A binder for this site on the RES domain-containing protein from Actinomycetes faces a mixed chemical problem. Aromatic and other nonpolar side chains lie beside charged and polar loops, so covering the oily surface risks stripping water from groups that then need new partners. All structures and binding effects described here are computed, and are best read as plausible estimates rather than measurements.

Target sequence: MTIRYHVTSVLNRESIRRHGLDWSRMGAARGIAGSYQPEQEGCFLAADAWERDWFVGMNNTGGPVDVWEVSGVEDSDLVQSPENFYFRPGVIPTSQIRLVQKDIEPER

Starting minibinder, 71 residues: QRLRVRLVLGLGPPDANGIRSVLVGVQLYDADTDSDQPLFVRHIKIPGDQATEANLRAIVEKAIRRFRELQ

Predicted structure:
């Protein structure tokens, strides 16, 4: 069983609890991958604790972030970005995610 | 437009040859405002033995050039 991680703004917490990981519902609070011109339309999934912690450090949301544990995503479900990170373009249902770290403040 | 660059570095586990990947995040902000919202974000993984000061500078310069091209 492969465990991956998604790091995102706490502003997405209620949407994720209700709908799962769905990039299209995250709006302006798309967080770490979010900018006025996003490179990829999907939720980036950190492959290990090193990438997870780096994404936490990339926090550009102006507020705290959460870490979601993601299970049941096969390598064939992932798309590799040109920058050698992996993202999931579809929806990851609530049954495959678990909130594991909450309210991690930005480093300022 | 004046830009402020935030560089975020991470270190991955060693591979079979003992080489660690370096995770590089480049965040570009408008230097003339206090906004916490970046104008452009780019992130890339490179082999650690390629994470020289010159290469990191080139990565930042490429991110700036890409951002300006998209304007």
């Amino acid at each position: 069983m492969t465990i991956r991680y998604h790091v995102t703004s706490v502003l997405n917490r209620e949407s994720i609890r209700r709908h799962g990981l769905d990039w299209s519902r995250m709006g302006a609070a798309r967080g770490i991958a979010g900018s006025y011109q996003p490179e990829q339309e999907g939720c980036f999934l950190a492959a290990d604790a090193w990438e997870r912690d780096w994404f936490v450090g990339m926090n550009n949301t102006g507020g705290p972030v959460d870490v979601w544990e993601v299970s049941g995503v096969e390598d064939s479900d992932l798309v590799q970005s040109p920058e050698n990170f992996y993202f999931r373009p579809g929806v990851i249902p609530t049954s495959q995610i678990r909130l594991v770290q909450k309210d991690i403040e930005p480093e300022r | 437009q004046r830009l402020r660059v935030r560089l975020v570095l991470g270190l991955g586990p060693p591979d079979a040859n003992g080489i660690r990947s370096v995770l590089v995040g480049v965040q570009l902000y408008d230097a003339d405002t206090d906004s916490d919202q970046p104008l452009f974000v780019r992130h890339i993984k490179i082999p650690g033995d390629q994470a020289t000061e010159a290469n990191l500078r080139a990565i930042v310069e490429k991110a700036i050039r890409r951002f300006r091209e998209l304007q």

Each step makes one mutation in the best design so far and is compared with that design.

## Step 1: Arg6 to Lys

On the binder's first strand, arginine 6, which hydrogen bonds to the backbone of target Gly57, changes to lysine. The mutation makes predicted binding no different. Lysine finds no lasting contact, suggesting that the hydrogen bond contributes little. Arg6 stays.

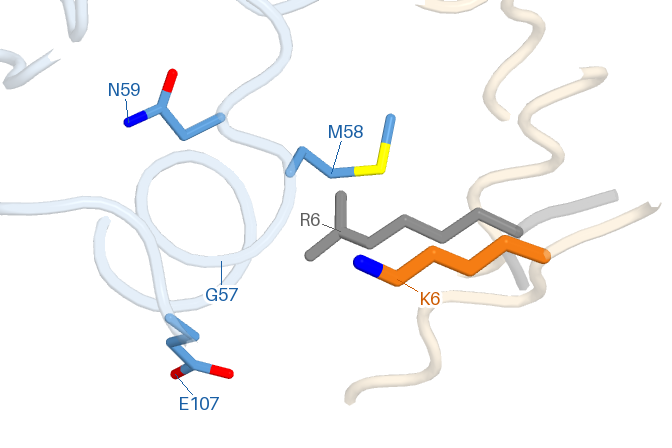
Arginine 6 to lysine near target Gly57 and Met58, with the old side chain gray, the new one orange and target residues blue. Only one of the repeated predictions is pictured each time, with dashes for its possible hydrogen bonds; the text counts only contacts that most of the models share.

## Step 2: His43 to Asp

Histidine 43 to aspartate replaces a third-strand residue that rests against target Phe44, Trp54 and Phe85. The predicted binding verdict: much worse. No reliable bound arrangement emerges, probably because a short, charged carboxylate is a poor substitute for a ring among aromatic neighbors. His43 stays.

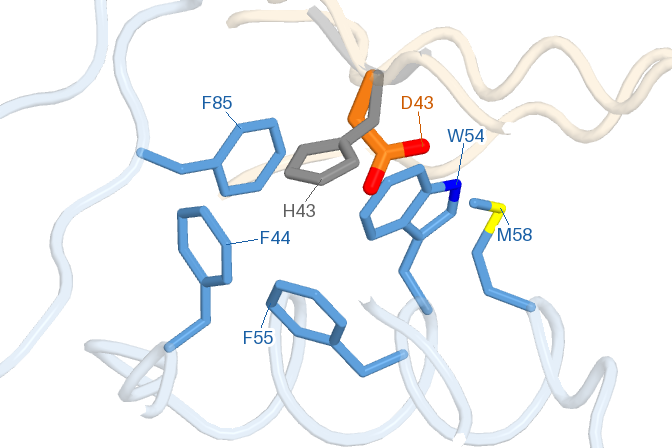
Histidine 43 to aspartate, overlaid on the earlier pose, with target Phe44, Trp54 and Phe85.

## Step 3: Val24 to Glu

Valine 24 to glutamate alters a second-strand residue that only grazes target Trp54. Relative to the best design so far, it seems to strongly disfavor the modelled complex and is dropped. The binder cannot be placed with confidence. Valine may support the binder's own fold in a space unsuited to a longer side chain.

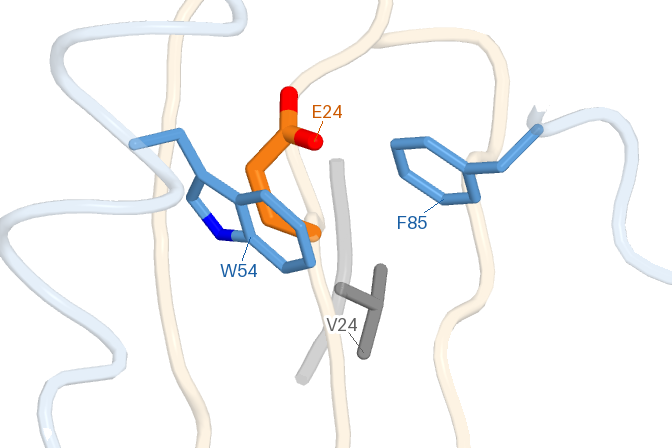
Valine 24 to glutamate, overlaid on the earlier pose, with target Trp54 and Phe85.

## Step 4: Leu11 to Asp

Leucine 11, on the first strand and just brushing target Trp50, changes to aspartate. Introducing it leaves predicted affinity essentially unchanged. Aspartate is equally peripheral, and binder His43 gains a hydrogen bond to the backbone of target Ile32. Position 11 is probably exposed enough to keep a charge hydrated. Leu11 stays.

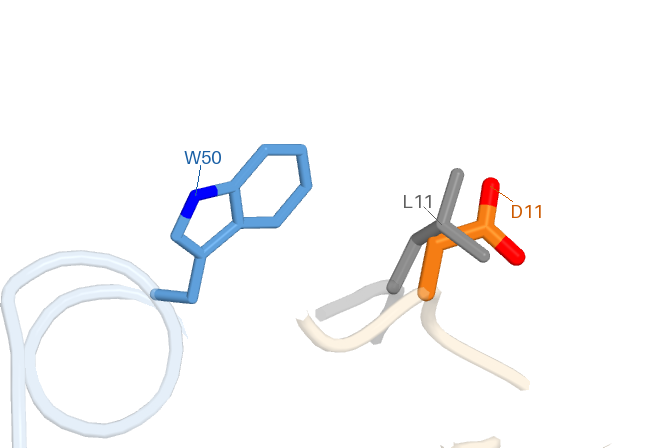
Leucine 11 to aspartate beside target Trp50.

## Step 5: Pro13 to Tyr

Proline 13 to tyrosine changes a loop residue lying against target Trp50. Put simply, the binder is expected to stick about as before. Tyrosine leans on the same tryptophan, so either ring appears to supply enough nonpolar surface. Pro13 stays.

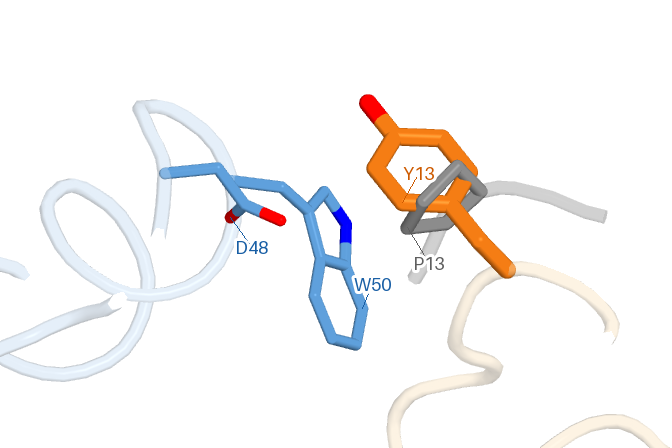
Proline 13 to tyrosine with target Asp48 and Trp50.

## Step 6: Asp36 to Gln

Aspartate 36 to glutamine neutralizes a loop residue at the fringe of target Asn60, Gly62 and Arg108. Predicted binding is preserved. Glutamine settles against target Gly62, a contact apparently too minor to matter. Asp36 stays.

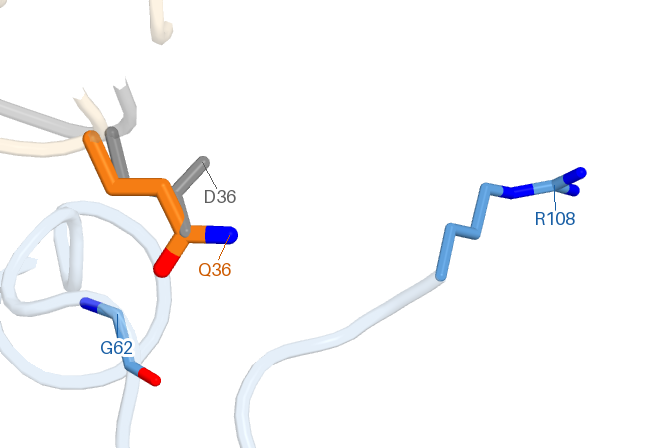
Aspartate 36 to glutamine with target Gly62 and Arg108.

## Step 7: Gly25 to Ile

Glycine 25 to isoleucine adds a branched side chain where the second strand skims target Trp54 and Met58. This makes predicted binding weaker, and no dependable pose is found. Although isoleucine suits nonpolar neighbors, there is probably no room for it where the strand passes the target helix. Gly25 stays.

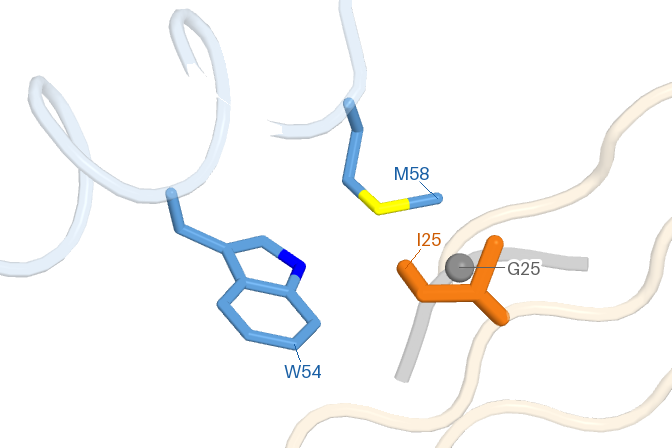
Glycine 25 to isoleucine with target Trp54 and Met58.

## Step 8: Gln27 to Glu

Glutamine 27 to glutamate puts a charge on a second-strand residue that touches target Met58 and hydrogen bonds to its backbone. Against the best design so far, it is predicted to strongly favor complex formation, and it is carried forward.

Glutamate still touches target Met58, but now hydrogen bonds to target Asn60 and forms a salt bridge with target Arg108. Elsewhere, binder Ser21 meets target Trp50. Since glutamine and glutamate have nearly the same shape, the complementary charge is the likely source of the gain.

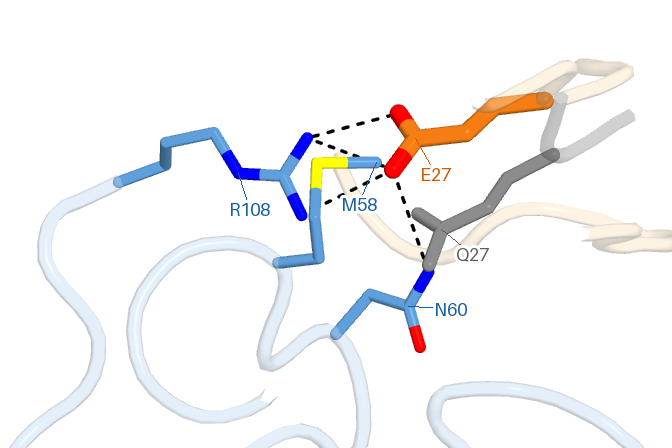
Glutamine 27 to glutamate with target Met58, Asn60 and Arg108.

## Step 9: Val41 to Met

Valine 41 to methionine lengthens a third-strand side chain that sits against target Ala33. The computed verdict on binding: worse. Methionine contacts target Met58 and Asn60 instead, which suggests that it does not fit the space valine occupies. Val41 stays.

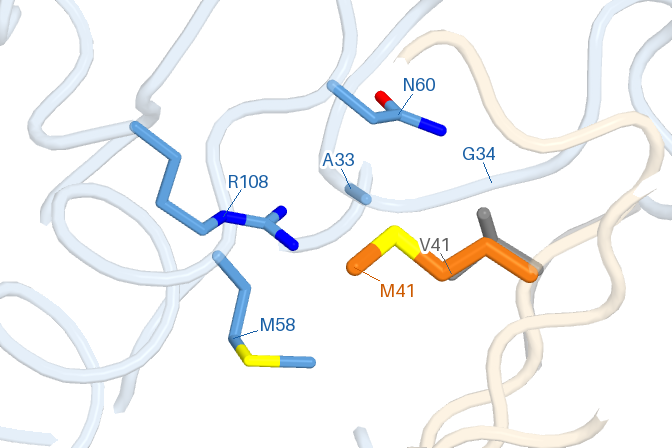
Valine 41 to methionine with target Ala33, Met58 and Asn60.

## Step 10: Val22 to Tyr

Valine 22, a second-strand residue with no consistent target contact, changes to tyrosine. Introducing the ring leaves computed affinity about the same. Tyrosine also finds no partner, presumably because this position points away from the interface. Val22 stays.

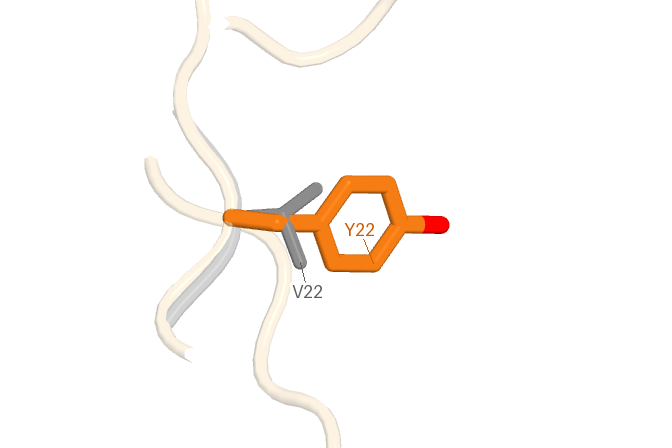
Valine 22 to tyrosine, with no target residue near enough to draw.

## Step 11: Arg6 to Tyr

Arginine 6 to tyrosine replaces a side chain that now lies against target Arg108, bringing two positive charges together. In short, the modelled binder sticks much as before. Tyrosine scarcely reaches that arginine, and binder His43 gains a hydrogen bond to the backbone of target Ile32. The repulsion may be mild, perhaps screened by water. Arg6 stays.

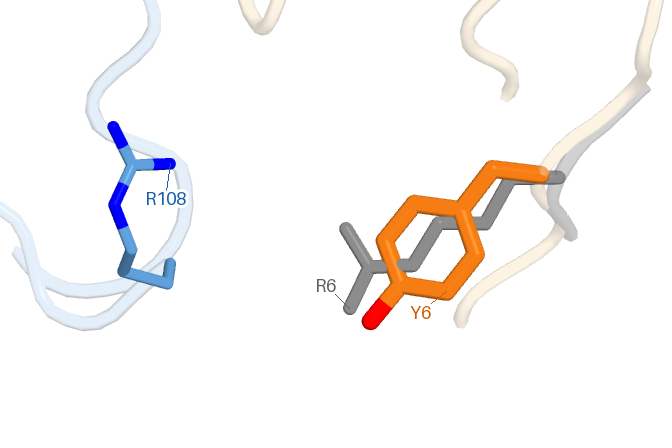
Arginine 6 to tyrosine beside target Arg108.

## Step 12: Arg6 to Asp

Arginine 6 to aspartate reverses the charge next to target Arg108. Binding is predicted to be preserved. Aspartate makes no stable contact and may be too short to form a salt bridge from here. The binder keeps Arg6.

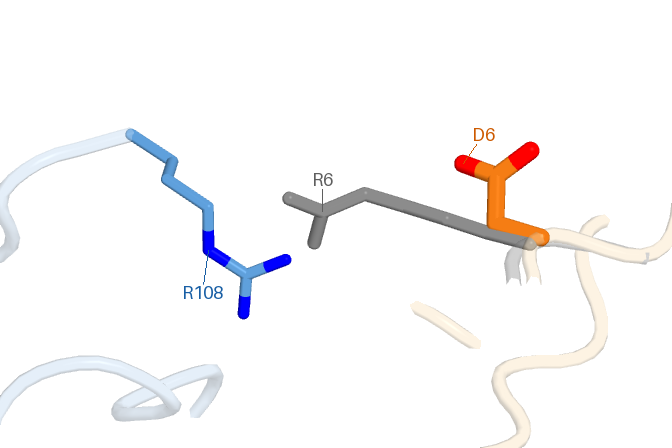
Arginine 6 to aspartate beside target Arg108.

## Step 13: Val41 to Glu

Valine 41 to glutamate brings an acid to the contact with target Ala33. It makes predicted binding far weaker, leaving no trustworthy pose. Like methionine, glutamate is probably too long, and partly burying its charge would add a further cost. Val41 stays.

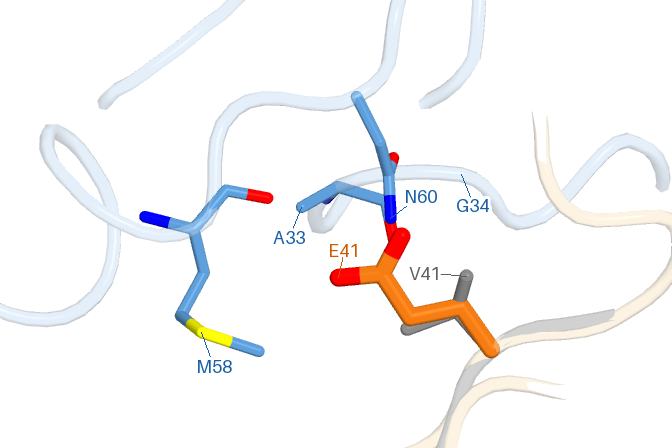
Valine 41 to glutamate, overlaid on the earlier pose, with target Ala33, Met58 and Asn60.

## Step 14: Arg42 to Tyr

Arginine 42 to tyrosine replaces a third-strand residue that forms salt bridges with target Glu39 and Glu83 and lies along the latter. The predicted binding verdict: improved, and the mutation is carried forward.

Tyrosine both rests on target Glu83 and hydrogen bonds to it. Binder Arg66 now forms a salt bridge with that glutamate, binder Asp36 meets target Arg108, and binder Gln37 hydrogen bonds to target Asn60. A rigid ring may offer a better surface than flexible arginine, though the gain could also come from these wider adjustments.

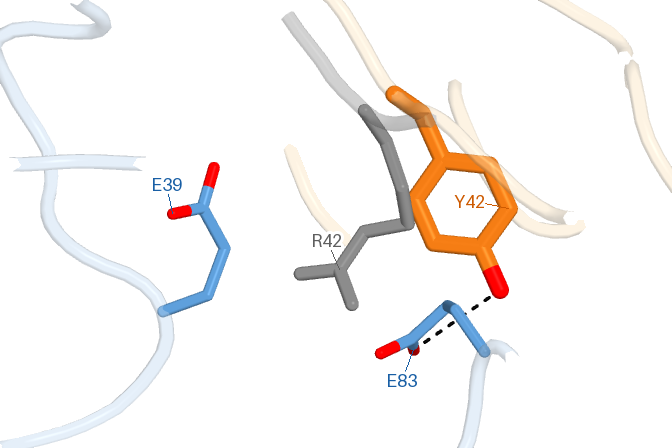
Arginine 42 to tyrosine with target Glu39 and Glu83.

## Step 15: Leu23 to Gly

Leucine 23 to glycine removes a second-strand side chain that contacts target Trp50, Trp54 and Phe85. Relative to the best design so far, it seems to favor the modelled complex, and it is carried forward.

Glycine only brushes the two tryptophans. Binder Leu11 gains a backbone hydrogen bond to target Trp50, and binder His43 gains packing against target Trp54. Contacts are lost between binder Ser21 and target Trp50, and between binder Glu27 and target Met58. Removing bulk plausibly lets the target's rings settle closer to the sheet.

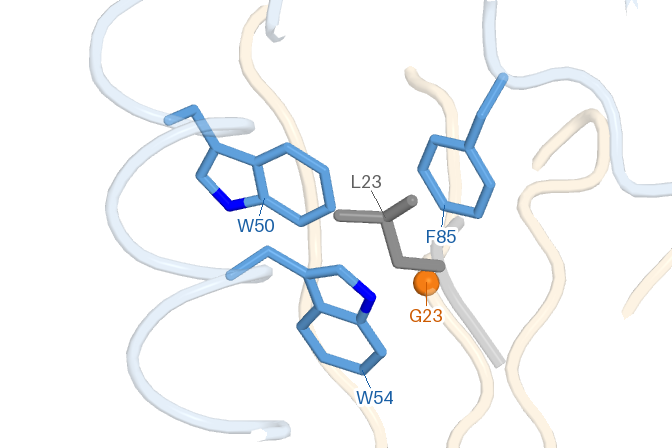
Leucine 23 to glycine with target Trp50, Trp54 and Phe85.

## Step 16: Arg66 to Tyr

On the binder's helix, arginine 66, which forms a salt bridge with target Glu83, changes to tyrosine. Introducing it leaves expected affinity about the same. Binder Tyr66 and Tyr42 now touch target Tyr36, binder Glu69 hydrogen bonds to it, and binder His43 bonds to the backbone of target Ala33. These contacts may offset the lost salt bridge, or the bridge may matter little. Arg66 stays.

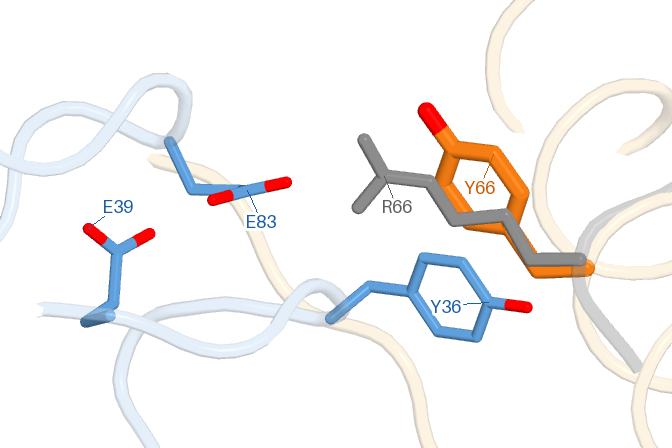
Arginine 66 to tyrosine with target Tyr36, Glu39 and Glu83.

## Step 17: Tyr42 to Asn

Tyrosine 42 to asparagine shrinks the residue that covers and hydrogen bonds to target Glu83. Put simply, the binder is predicted to stick less tightly. Asparagine hardly reaches target Met58 or Glu83, while binder Val8 loses contact with the former and binder Arg66 its salt bridge to the latter. Polarity alone seems insufficient without tyrosine's reach and flat surface. Tyr42 stays.

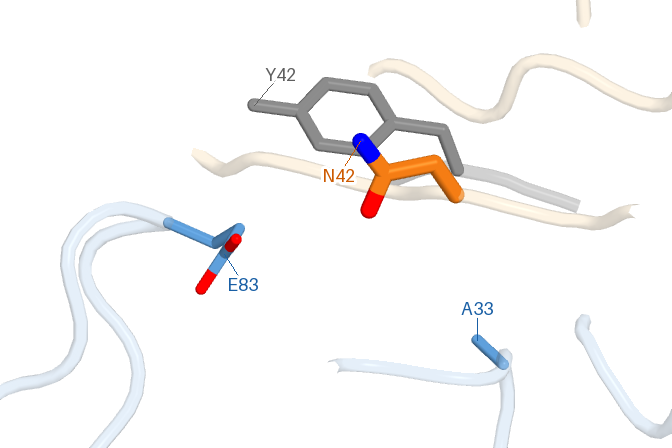
Tyrosine 42 to asparagine with target Ala33 and Glu83.

## Step 18: Val24 to Met

Valine 24 to methionine puts a longer nonpolar side chain at a position in marginal contact with target Trp54. Predicted binding is severely impaired. Methionine's own contact is just as marginal, but binder His43 loses its hydrogen bond to target Trp54 and its packing against target Trp54 and Phe55, and now touches target Ile32. Since glutamate also fares badly here, valine's compact, branched shape probably helps hold the binding face in position. Val24 stays.

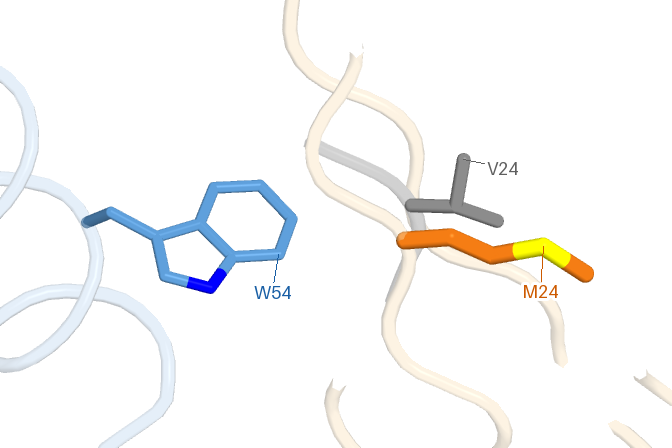
Valine 24 to methionine beside target Trp54.

## The best design overall

The best design combines glutamine 27 to glutamate, arginine 42 to tyrosine and leucine 23 to glycine. It is predicted to bind far better than the start, and its interface is modelled with confidence.

Final sequence: QRLRVRLVLGLGPPDANGIRSVGVGVELYDADTDSDQPLFVYHIKIPGDQATEANLRAIVEKAIRRFRELQ

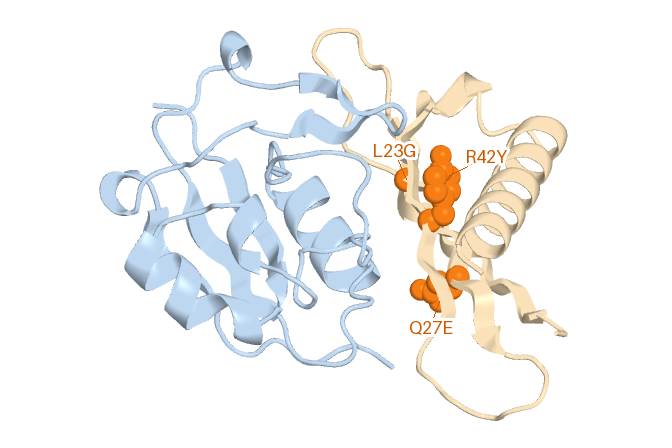
The final complex, with the target pale blue, the binder pale orange and the side chains that differ from the start as orange spheres.

## What this target wants from a binder

The predictions favor a sheet that fits closely against the target's aromatic patch. Binder His43 is central, hydrogen bonding to target Trp54 and nestling among target Trp54, Phe55, Met58 and Phe85. Binder Val8 and Pro13 add nonpolar contact, while glycine is preferred over the bulkier residues compared at binder positions 23 and 25. Compact valines are favored at 24 and 41.

Around this patch, the predictions favor tyrosine at binder position 42, against target Glu83. Binder Ile44 and Arg66 meet the same glutamate, and binder Lys45 pairs with its backbone while forming a salt bridge to target Glu51, although positions 44 and 45 are untested. Glutamate is favored over glutamine at binder position 27, but its contacts do not persist in the final model, where binder Tyr29 and Asp36 engage target Arg108.

In the binder, the predictions argue against aspartate at 43, longer or acidic side chains at 24 and 41, bulk at 23 and 25, and a short amide at 42. Positions 6, 11, 13, 22, 36 and 66 tolerate the substitutions tried, with no clear predicted gain.